A binder for the nitrogen regulatory IIA component of the phosphotransferase system from Alphaproteobacteria faces a chemically mixed site. Leucines, alanines and a glycine-rich loop offer surface for nonpolar packing, but they lie among arginines, lysines and acidic residues, which are costly to shield from water without a suitable partner.

The target sequence, which may be one domain of the full protein, is: MPNLGELLRPNSVIYRVKGVGRKEVLANLAKLAADAFGADQSLVYENALAREALGGTGVGDGVAVPHARIKDLEKSCGVFALLETPVDFEAPDGKPADLVFLLLSPEDSGADHLKALAKITRALRQPNLRASLRAARSSEALLAVLTAVEREEVA

The starting design, a 69-residue minibinder that meets the site with two helices, is: SPEEEEIEDMIEQLKVIVEVFEEFIKEFDEEDEEDFEDDEDFEFFVSLFIILILDFLEDLERKARRRRQ

Modelled complex:
């Protein structure tokens, strides 16, 4: 199972992203996925939005995990954003999201997609991680916080 | 066979969903005192469970669509 840092690159983590609604946020994240990983920008946007239409991906406490399986993607990858203004992702606690992790997986990833979703959600469930992310003042700081999650497993 | 591989993939995805549920139950059993965010942990779990189920159903629908073509 990939670590969060293995899903991310410096240019797939963004500080203070603007957006008024889910569509605008997803469009911005799709562009970042294209820039950082060469993903098909239109396909990322369309598939993520179609998934949101089945039921929002907000998980509470300002966290959302939008996601999509993408045809012709070779490797799972992620885009993380701290939003300047929280946006509604239909979380059960009614809170709009400011911490958004977009997961993209190969179309044939099967269970690996689900394992990655579970790992991302469990990490962002931790209050200390959310606080550290919200305190970050740059994309580099956000990436450092997300990458540090993996250092807890010291041999 | 391709049919067996598809069934095994579906079983594997369902096993992941069950594992997430079992791990969450273990976390509740390990908390002897209710002195912090138990309700928030429950909402995260329910949200994650629904997210995994909806993704699984979408994957099944896509596979069913291929068979009709």
């Amino acid at each position: 199972m990939p670590n969060l840092g293995e899903l991310l690159r410096p240019n797939s983590v963004i500080y203070r992203v603007k957006g008024v609604g889910r569509k605008e946020v997803l469009a911005n994240l799709a562009k970042l996925a294209a820039d950082a990983f060469g993903a098909d920008q239109s396909l990322v946007y369309e598939n993520a939005l179609a998934r949101e239409a089945l039921g929002g991906t907000g998980v509470g406490d300002g966290v959302a995990v939008p996601h999509a399986r993408i045809k012709d993607l070779e490797k799972s990858c992620g885009v993380f954003a701290l939003l300047e203004t929280p946006v509604d992702f239909e979380a059960p606690d009614g809170k709009p999201a400011d911490l958004v992790f977009l997961l993209l997986s190969p179309e044939d990833s099967g269970a690996d997609h689900l394992k990655a979703l579970a790992k991302i959600t469990r990490a962002l469930r931790q209050p200390n991680l959310r606080a550290s992310l919200r305190a970050a003042r740059s994309s580099e700081a956000l990436l450092a916080v997300l990458t540090a999650v993996e250092r807890e497993e010291v041999a | 066979s391709p049919e067996e591989e598809e069934i095994e993939d579906m079983i594997e995805q369902l096993k992941v969903i069950v594992e997430v549920f079992e791990e969450f139950i273990k976390e509740f059993d390990e908390e002897d005192e209710e002195d912090f965010e138990d309700d928030e942990d429950f909402e995260f779990f329910v949200s994650l469970f629904i997210i995994l189920i909806l993704d699984f159903l979408e994957d099944l629908e896509r596979k069913a669509r291929r068979r009709r073509q």

All structures here are computed, and every change in binding is a model's prediction about the interface rather than a measurement. Each step mutates the working design, the best so far, and is compared with it.

The first step changes E to H at position 12 and I to F at position 51, which pushes predicted binding downward. Binder H12, in the first helix, keeps the glutamate's contact with target A111. In the second helix, I51 rests on target T57, while F51 also reaches target V59, H67 and L117. The ring may be too bulky here despite its wider reach, though either mutation could be responsible. Neither is kept.

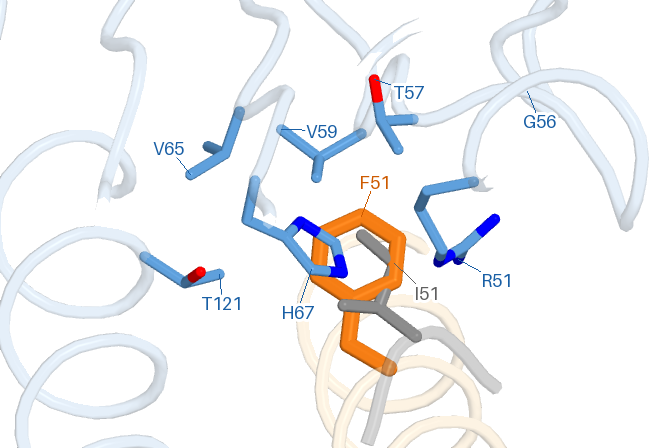
I to F at position 51 near target T57, V59 and H67, with the old side chain gray, the new one orange and target residues blue. Only one of the repeated predictions is pictured each time, with dashes for its possible hydrogen bonds; the text follows the consensus of the predictions, so the two can differ.

Next come V to I at position 16 and L to H at position 52. According to the structural model, they greatly decrease binding, and the binder can no longer be placed reliably. Binder V16 originally lies against target L114 and K115, and L52 against target L114 and L117. A polar histidine plausibly suits this leucine patch poorly, but there are no trustworthy new contacts to test that inference. The starting design stands.

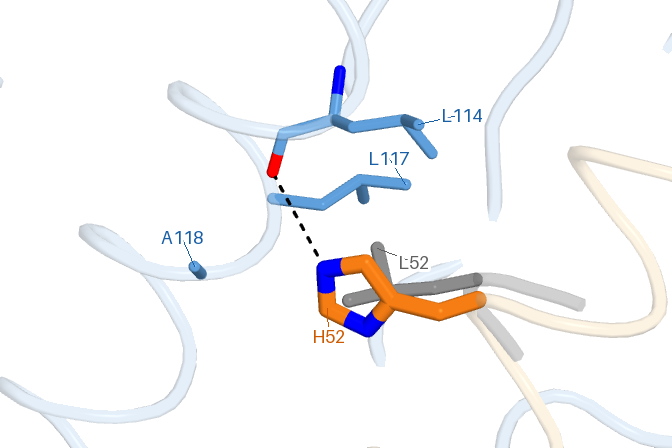
L to H at position 52, with target L114, L117 and A118.

Changing F to Y at position 44 and L to I at position 54 is expected to strengthen the complex. Binder I54 keeps its predecessor's contact with target R51 and adds target L54. Y44 retains target T121 and R125 but leaves the V59 to V63 loop and L124. Elsewhere, binder D9 gains contact with target G110 and a hydrogen bond to the A111 backbone, and binder E12 reaches target K115, while binder Q13 and D55 lose polar links to target R69. This mixed exchange does not single out a cause. Both mutations enter the working design.

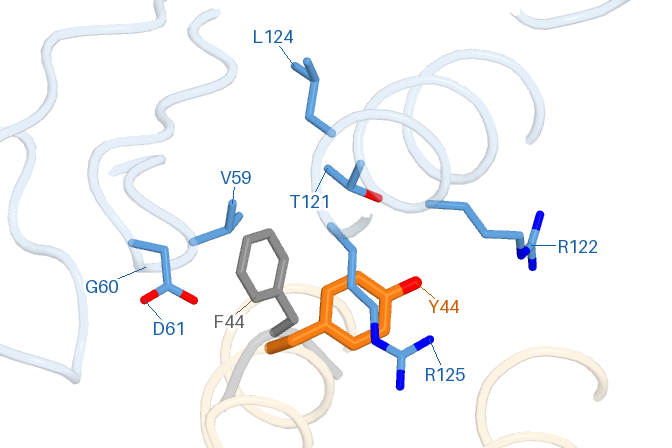
F to Y at position 44, with target V59, D61, T121 and R125.

The following step, S to G at position 47 with E to I at position 58, moves predicted binding upward. Binder S47 sits against target V59 and P92, which glycine only grazes, and binder Y44 now settles onto target G60, D61 and V63. Removing the serine side chain may let the helix approach this loop. Binder I58 meets target L54 as the glutamate did, but offers it a nonpolar partner. Either effect could contribute, and both mutations are carried forward.

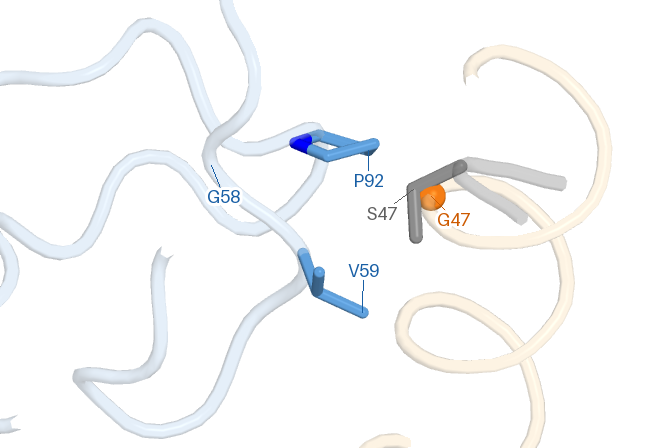
S to G at position 47, with target G58, V59 and P92.

With P to E at position 2 and E to L at position 43, the model finds binding essentially unaffected. Binder position 2 has no lasting target contact in either form. L43 still lies on target D93 and removes the glutamate's pairing of like charges, without evident benefit. The pair is set aside.

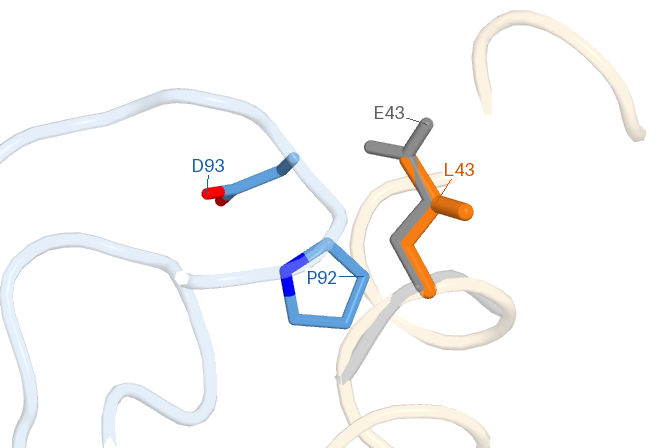
E to L at position 43, with target P92 and D93.

Combining F to Y at position 24 with E to L at position 43 is expected to leave the complex about as stable as before. Neither ring at binder position 24 engages the target steadily, and L43 again rests on target D93. A salt bridge appears between binder R62 and target D108, but the working design is not displaced.

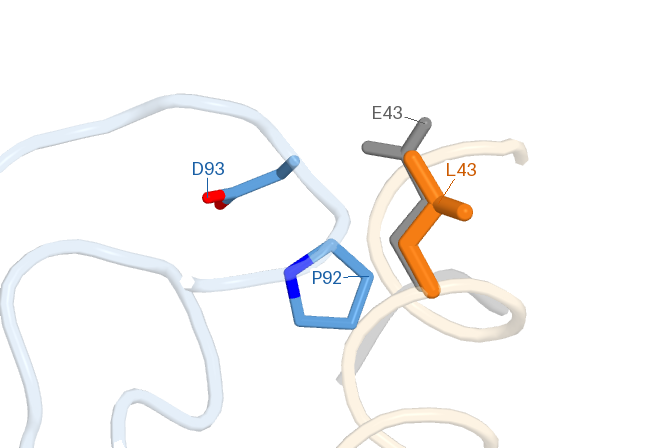
E to L at position 43, beside target P92 and D93.

D to E at position 55 and R to Q at position 62 together shift predicted binding in neither direction. In the working design, binder D55 forms salt bridges with target R51 and R69 and hydrogen bonds with target H67 and H113. E55 preserves these, suggesting that either carboxylate serves this basic cluster. Binder Q62 gives up only the arginine's glancing contact with target E107 and D108. Neither is adopted.

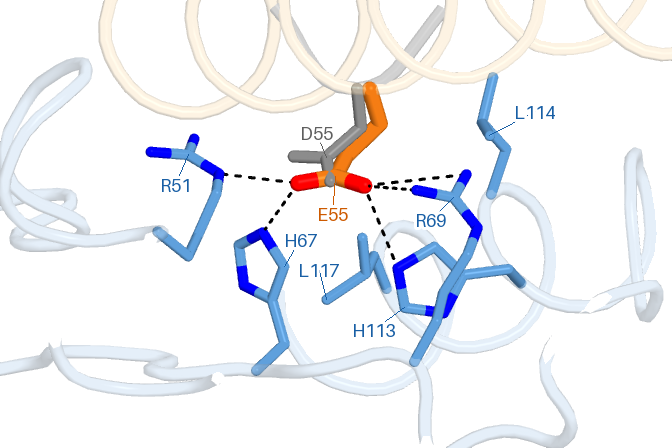
D to E at position 55, with target R51, H67, R69 and H113.

The model indicates that D to H at position 9 and D to E at position 41 sharply decrease binding. Binder E41 maintains the salt bridge to target R125. H9, however, loses the aspartate's hold on target G110 and the A111 backbone, and binder E12 parts from target K115. A short carboxylate is well suited to accepting backbone hydrogen bonds near the start of a helix, so position 9 is the likelier cause. Both are discarded.

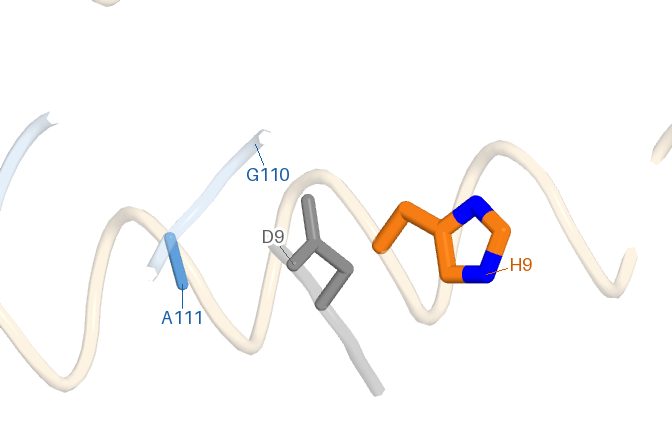
D to H at position 9, with target G110 and A111.

E to N at position 23, paired with E to L at position 43, should leave the modelled complex much as it is. Binder N23 gives up a salt bridge and only brushes target R122, while L43 stays on target D93. That salt bridge appears dispensable, and the working design remains.

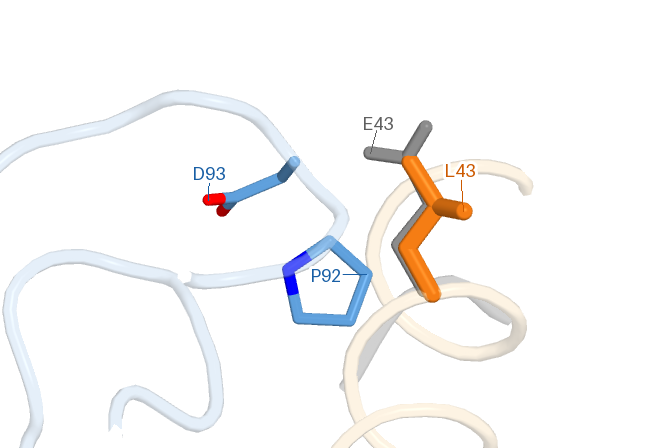
E to L at position 43, shown with target P92 and D93.

Substituting D to Q at position 9 and E to Q at position 43 drives predicted binding down. Binder Q43 keeps contact with target D93. Q9 lets go of target G110 and A111, and binder E12 loses target A111 and K115. The resemblance to H9 suggests that the aspartate helps seat this end of the first helix. The mutations are dropped.

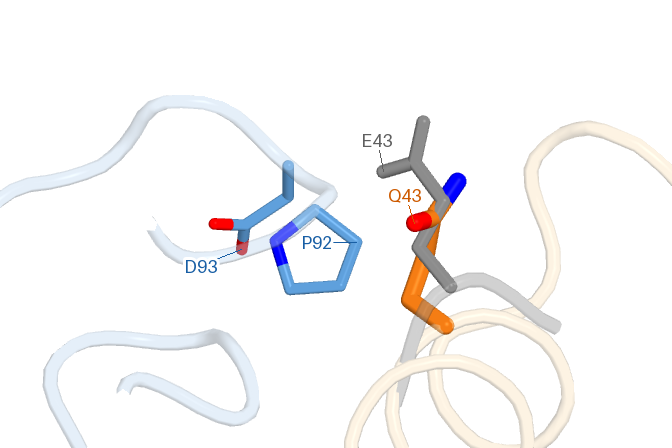
E to Q at position 43, with target P92 and D93.

According to the model, I to V at position 50 and D to E at position 59 reduce binding. Binder V50 loses a marginal contact with target P92, whereas E59 adds a salt bridge to its existing contact with target R69. The local changes explain little, although binder D9 slips from target G110 and E12 from target K115. The pair is rejected.

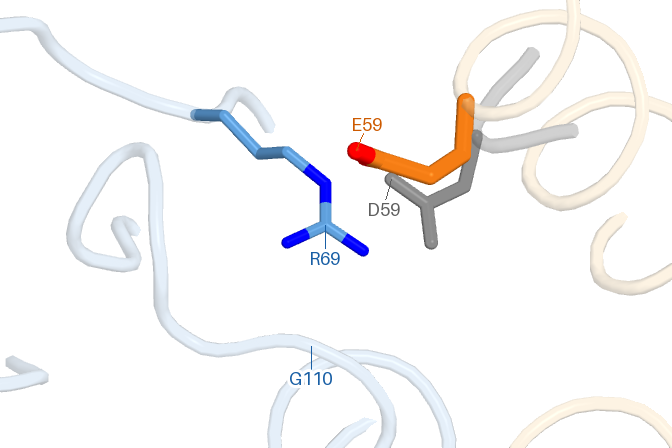
D to E at position 59, with target R69 and G110.

E to Q at position 40 and I to L at position 50 are expected to make little difference to the complex. Binder E40 lies between a like charge, target D61, and a salt-bridge partner, target K95. Q40 only skims both, so attraction and repulsion may disappear together. Binder L50 stays at the fringe of target P92. Neither is retained.

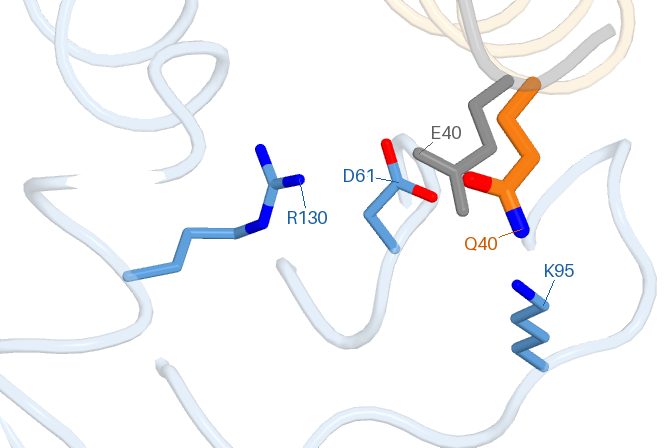
E to Q at position 40, with target D61 and K95.

Introducing E to H at position 19 and R to F at position 62 leaves predicted binding level. Binder H19, like the glutamate, scarcely reaches target R122. F62 lies more fully against target E107 than the arginine does, but both positions seem peripheral. The working design stays.

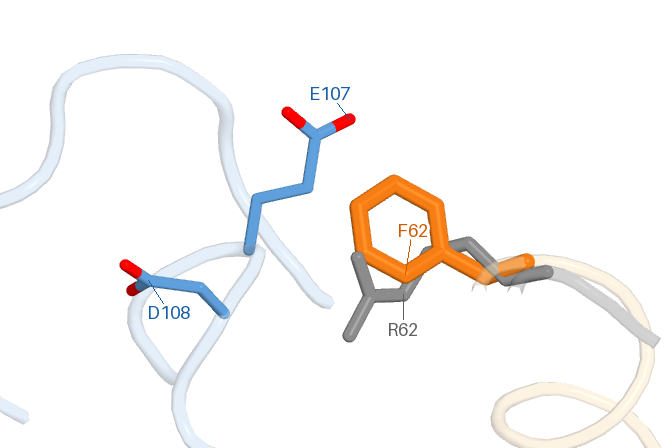
R to F at position 62, with target E107 and D108.

For E to V at position 27 and E to K at position 40, the model reports no appreciable change in binding. Binder V27 forfeits a salt bridge to target R125, and K40 trades a like charge at target D61 for one at target K95. These charge pairings seem to count for little, and the mutations are not kept.

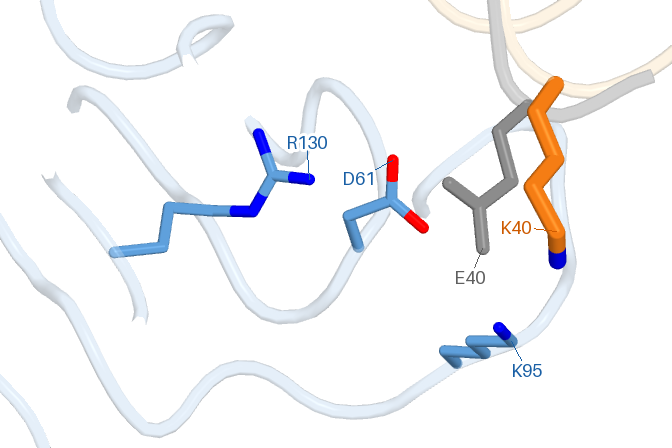
E to K at position 40, with target D61 and K95.

Q to S at position 13 and F to I at position 45 are expected to weaken the complex. Binder Q13 spans target G110, A111 and L114, whereas the shorter serine reaches only A111. Binder I45 loses the ring's contact with target R125, and D55 separates from target H113. Both mutations remove packing, so the loss cannot be assigned to one. Both are discarded.

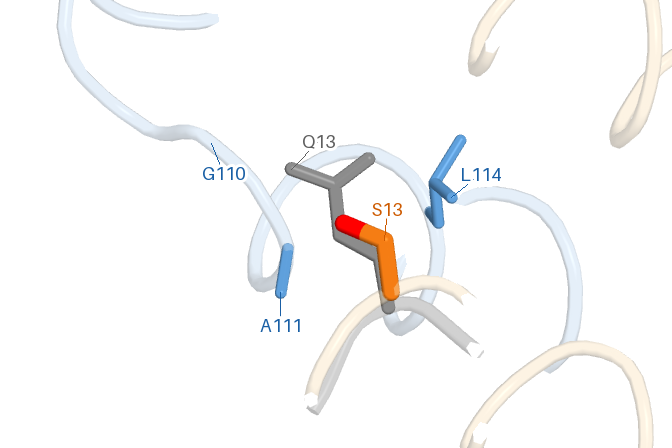
Q to S at position 13, with target G110, A111 and L114.

D to Q at position 9, now with F to M at position 45, sends predicted binding lower. Binder Q9 again disengages from target G110 and A111, and E12 from target K115. Like isoleucine, M45 fails to hold target R125, hinting that a flat ring fits the arginine better. The working design is unchanged.

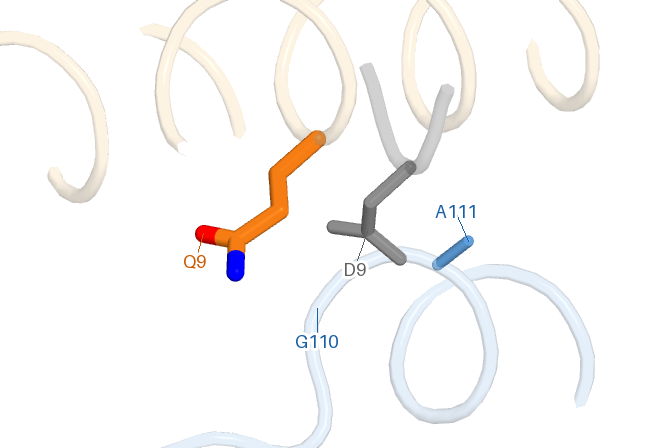
D to Q at position 9, with target G110 and A111.

In the model, Q to F at position 13 and I to R at position 58 greatly decrease binding. Binder F13 keeps target L114 but loses G110 and A111, and the neighboring D9 loses its backbone hydrogen bond. Binder R58 still meets target L54 but also brings a positive charge against target R51. Either a poorly fitting ring or repulsion could be at work, and neither mutation survives.

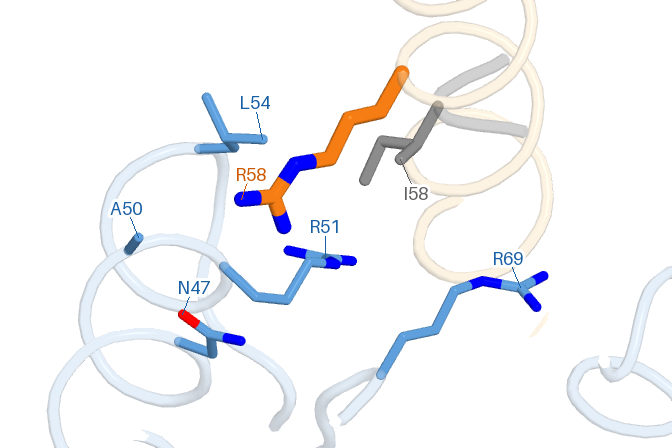
I to R at position 58, with target R51, L54 and R69.

E to R at position 23 and E to I at position 40 are expected to leave the complex's strength roughly unchanged. Binder R23 replaces a salt bridge to target R122 with a like-charge contact. I40 leaves target D61 and K95 and merely grazes R125. Exposure to water may soften these charge changes. The pair is not adopted.

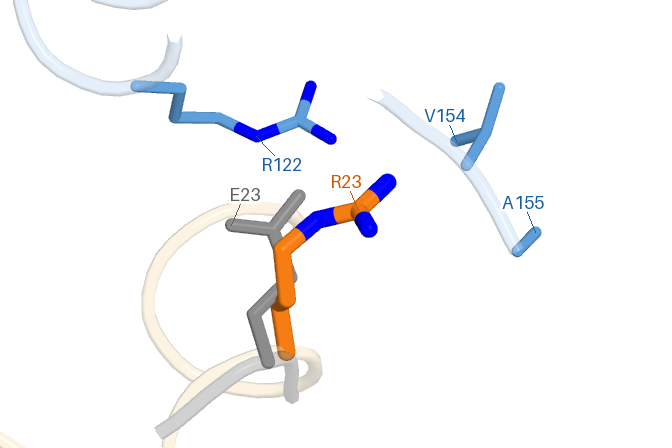
E to R at position 23, with target R122.

E to D at position 40 and I to F at position 51 push predicted binding steeply downward. Binder D40 has no persistent target contact. F51 extends beyond target T57 to V59, V65 and H67, while binder Y44 loses target G60 and D61. Since position 40 tolerates other substitutions and F51 appears in both its steps alongside a decline, crowding by the ring is the more plausible explanation. The pair is rejected.

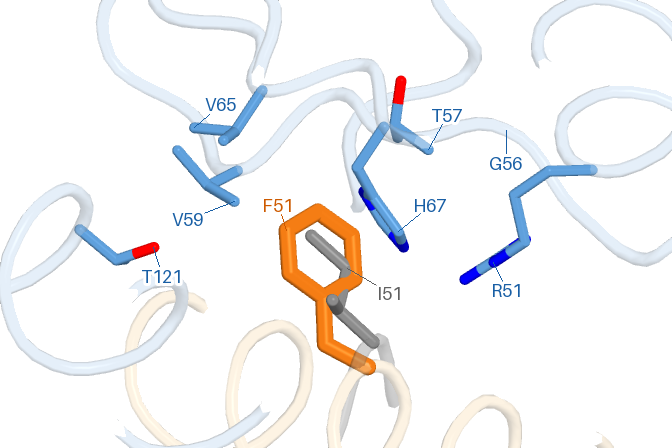
I to F at position 51, with target T57, V59, V65 and H67.

The best design overall therefore carries F to Y at position 44, S to G at position 47, L to I at position 54 and E to I at position 58. It has a confidently modelled interface and is predicted to bind far better than the start.

Its sequence is: SPEEEEIEDMIEQLKVIVEVFEEFIKEFDEEDEEDFEDDEDFEYFVGLFIILIIDFLIDLERKARRRRQ

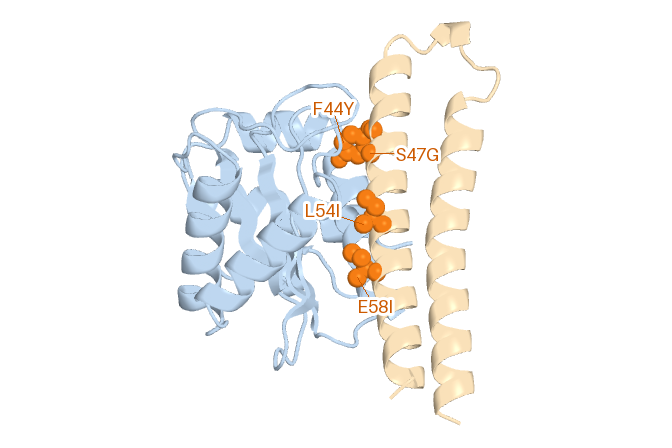
The final complex, with the target pale blue, the binder pale orange and side chains that differ from the start as orange spheres.

Because mutations come in pairs, the preferences of single positions remain inferences. On the binder's first helix, the predictions favor aspartate at 9 and glutamine at 13 against target G110 and A111, with nonpolar residues at 16 and 52 covering target L114. Along the second helix, they favor tyrosine at 44 between the target's glycine-rich loop and T121, phenylalanine at 45 on target R125, and glycine at 47. Isoleucine suits position 51 beside target T57, and positions 54 and 58 beside target L54. An acid of either length at 55 complements target R51, R69, H67 and H113.

The predictions disfavor replacing binder D9, placing a bulky ring at 51, and introducing histidine at 52 or arginine at 58. Binder positions 23, 27, 40, 43 and 62 are comparatively permissive. Overall, the modelled site favors close nonpolar fit and a few well-placed polar groups over the tuning of charges at its rim.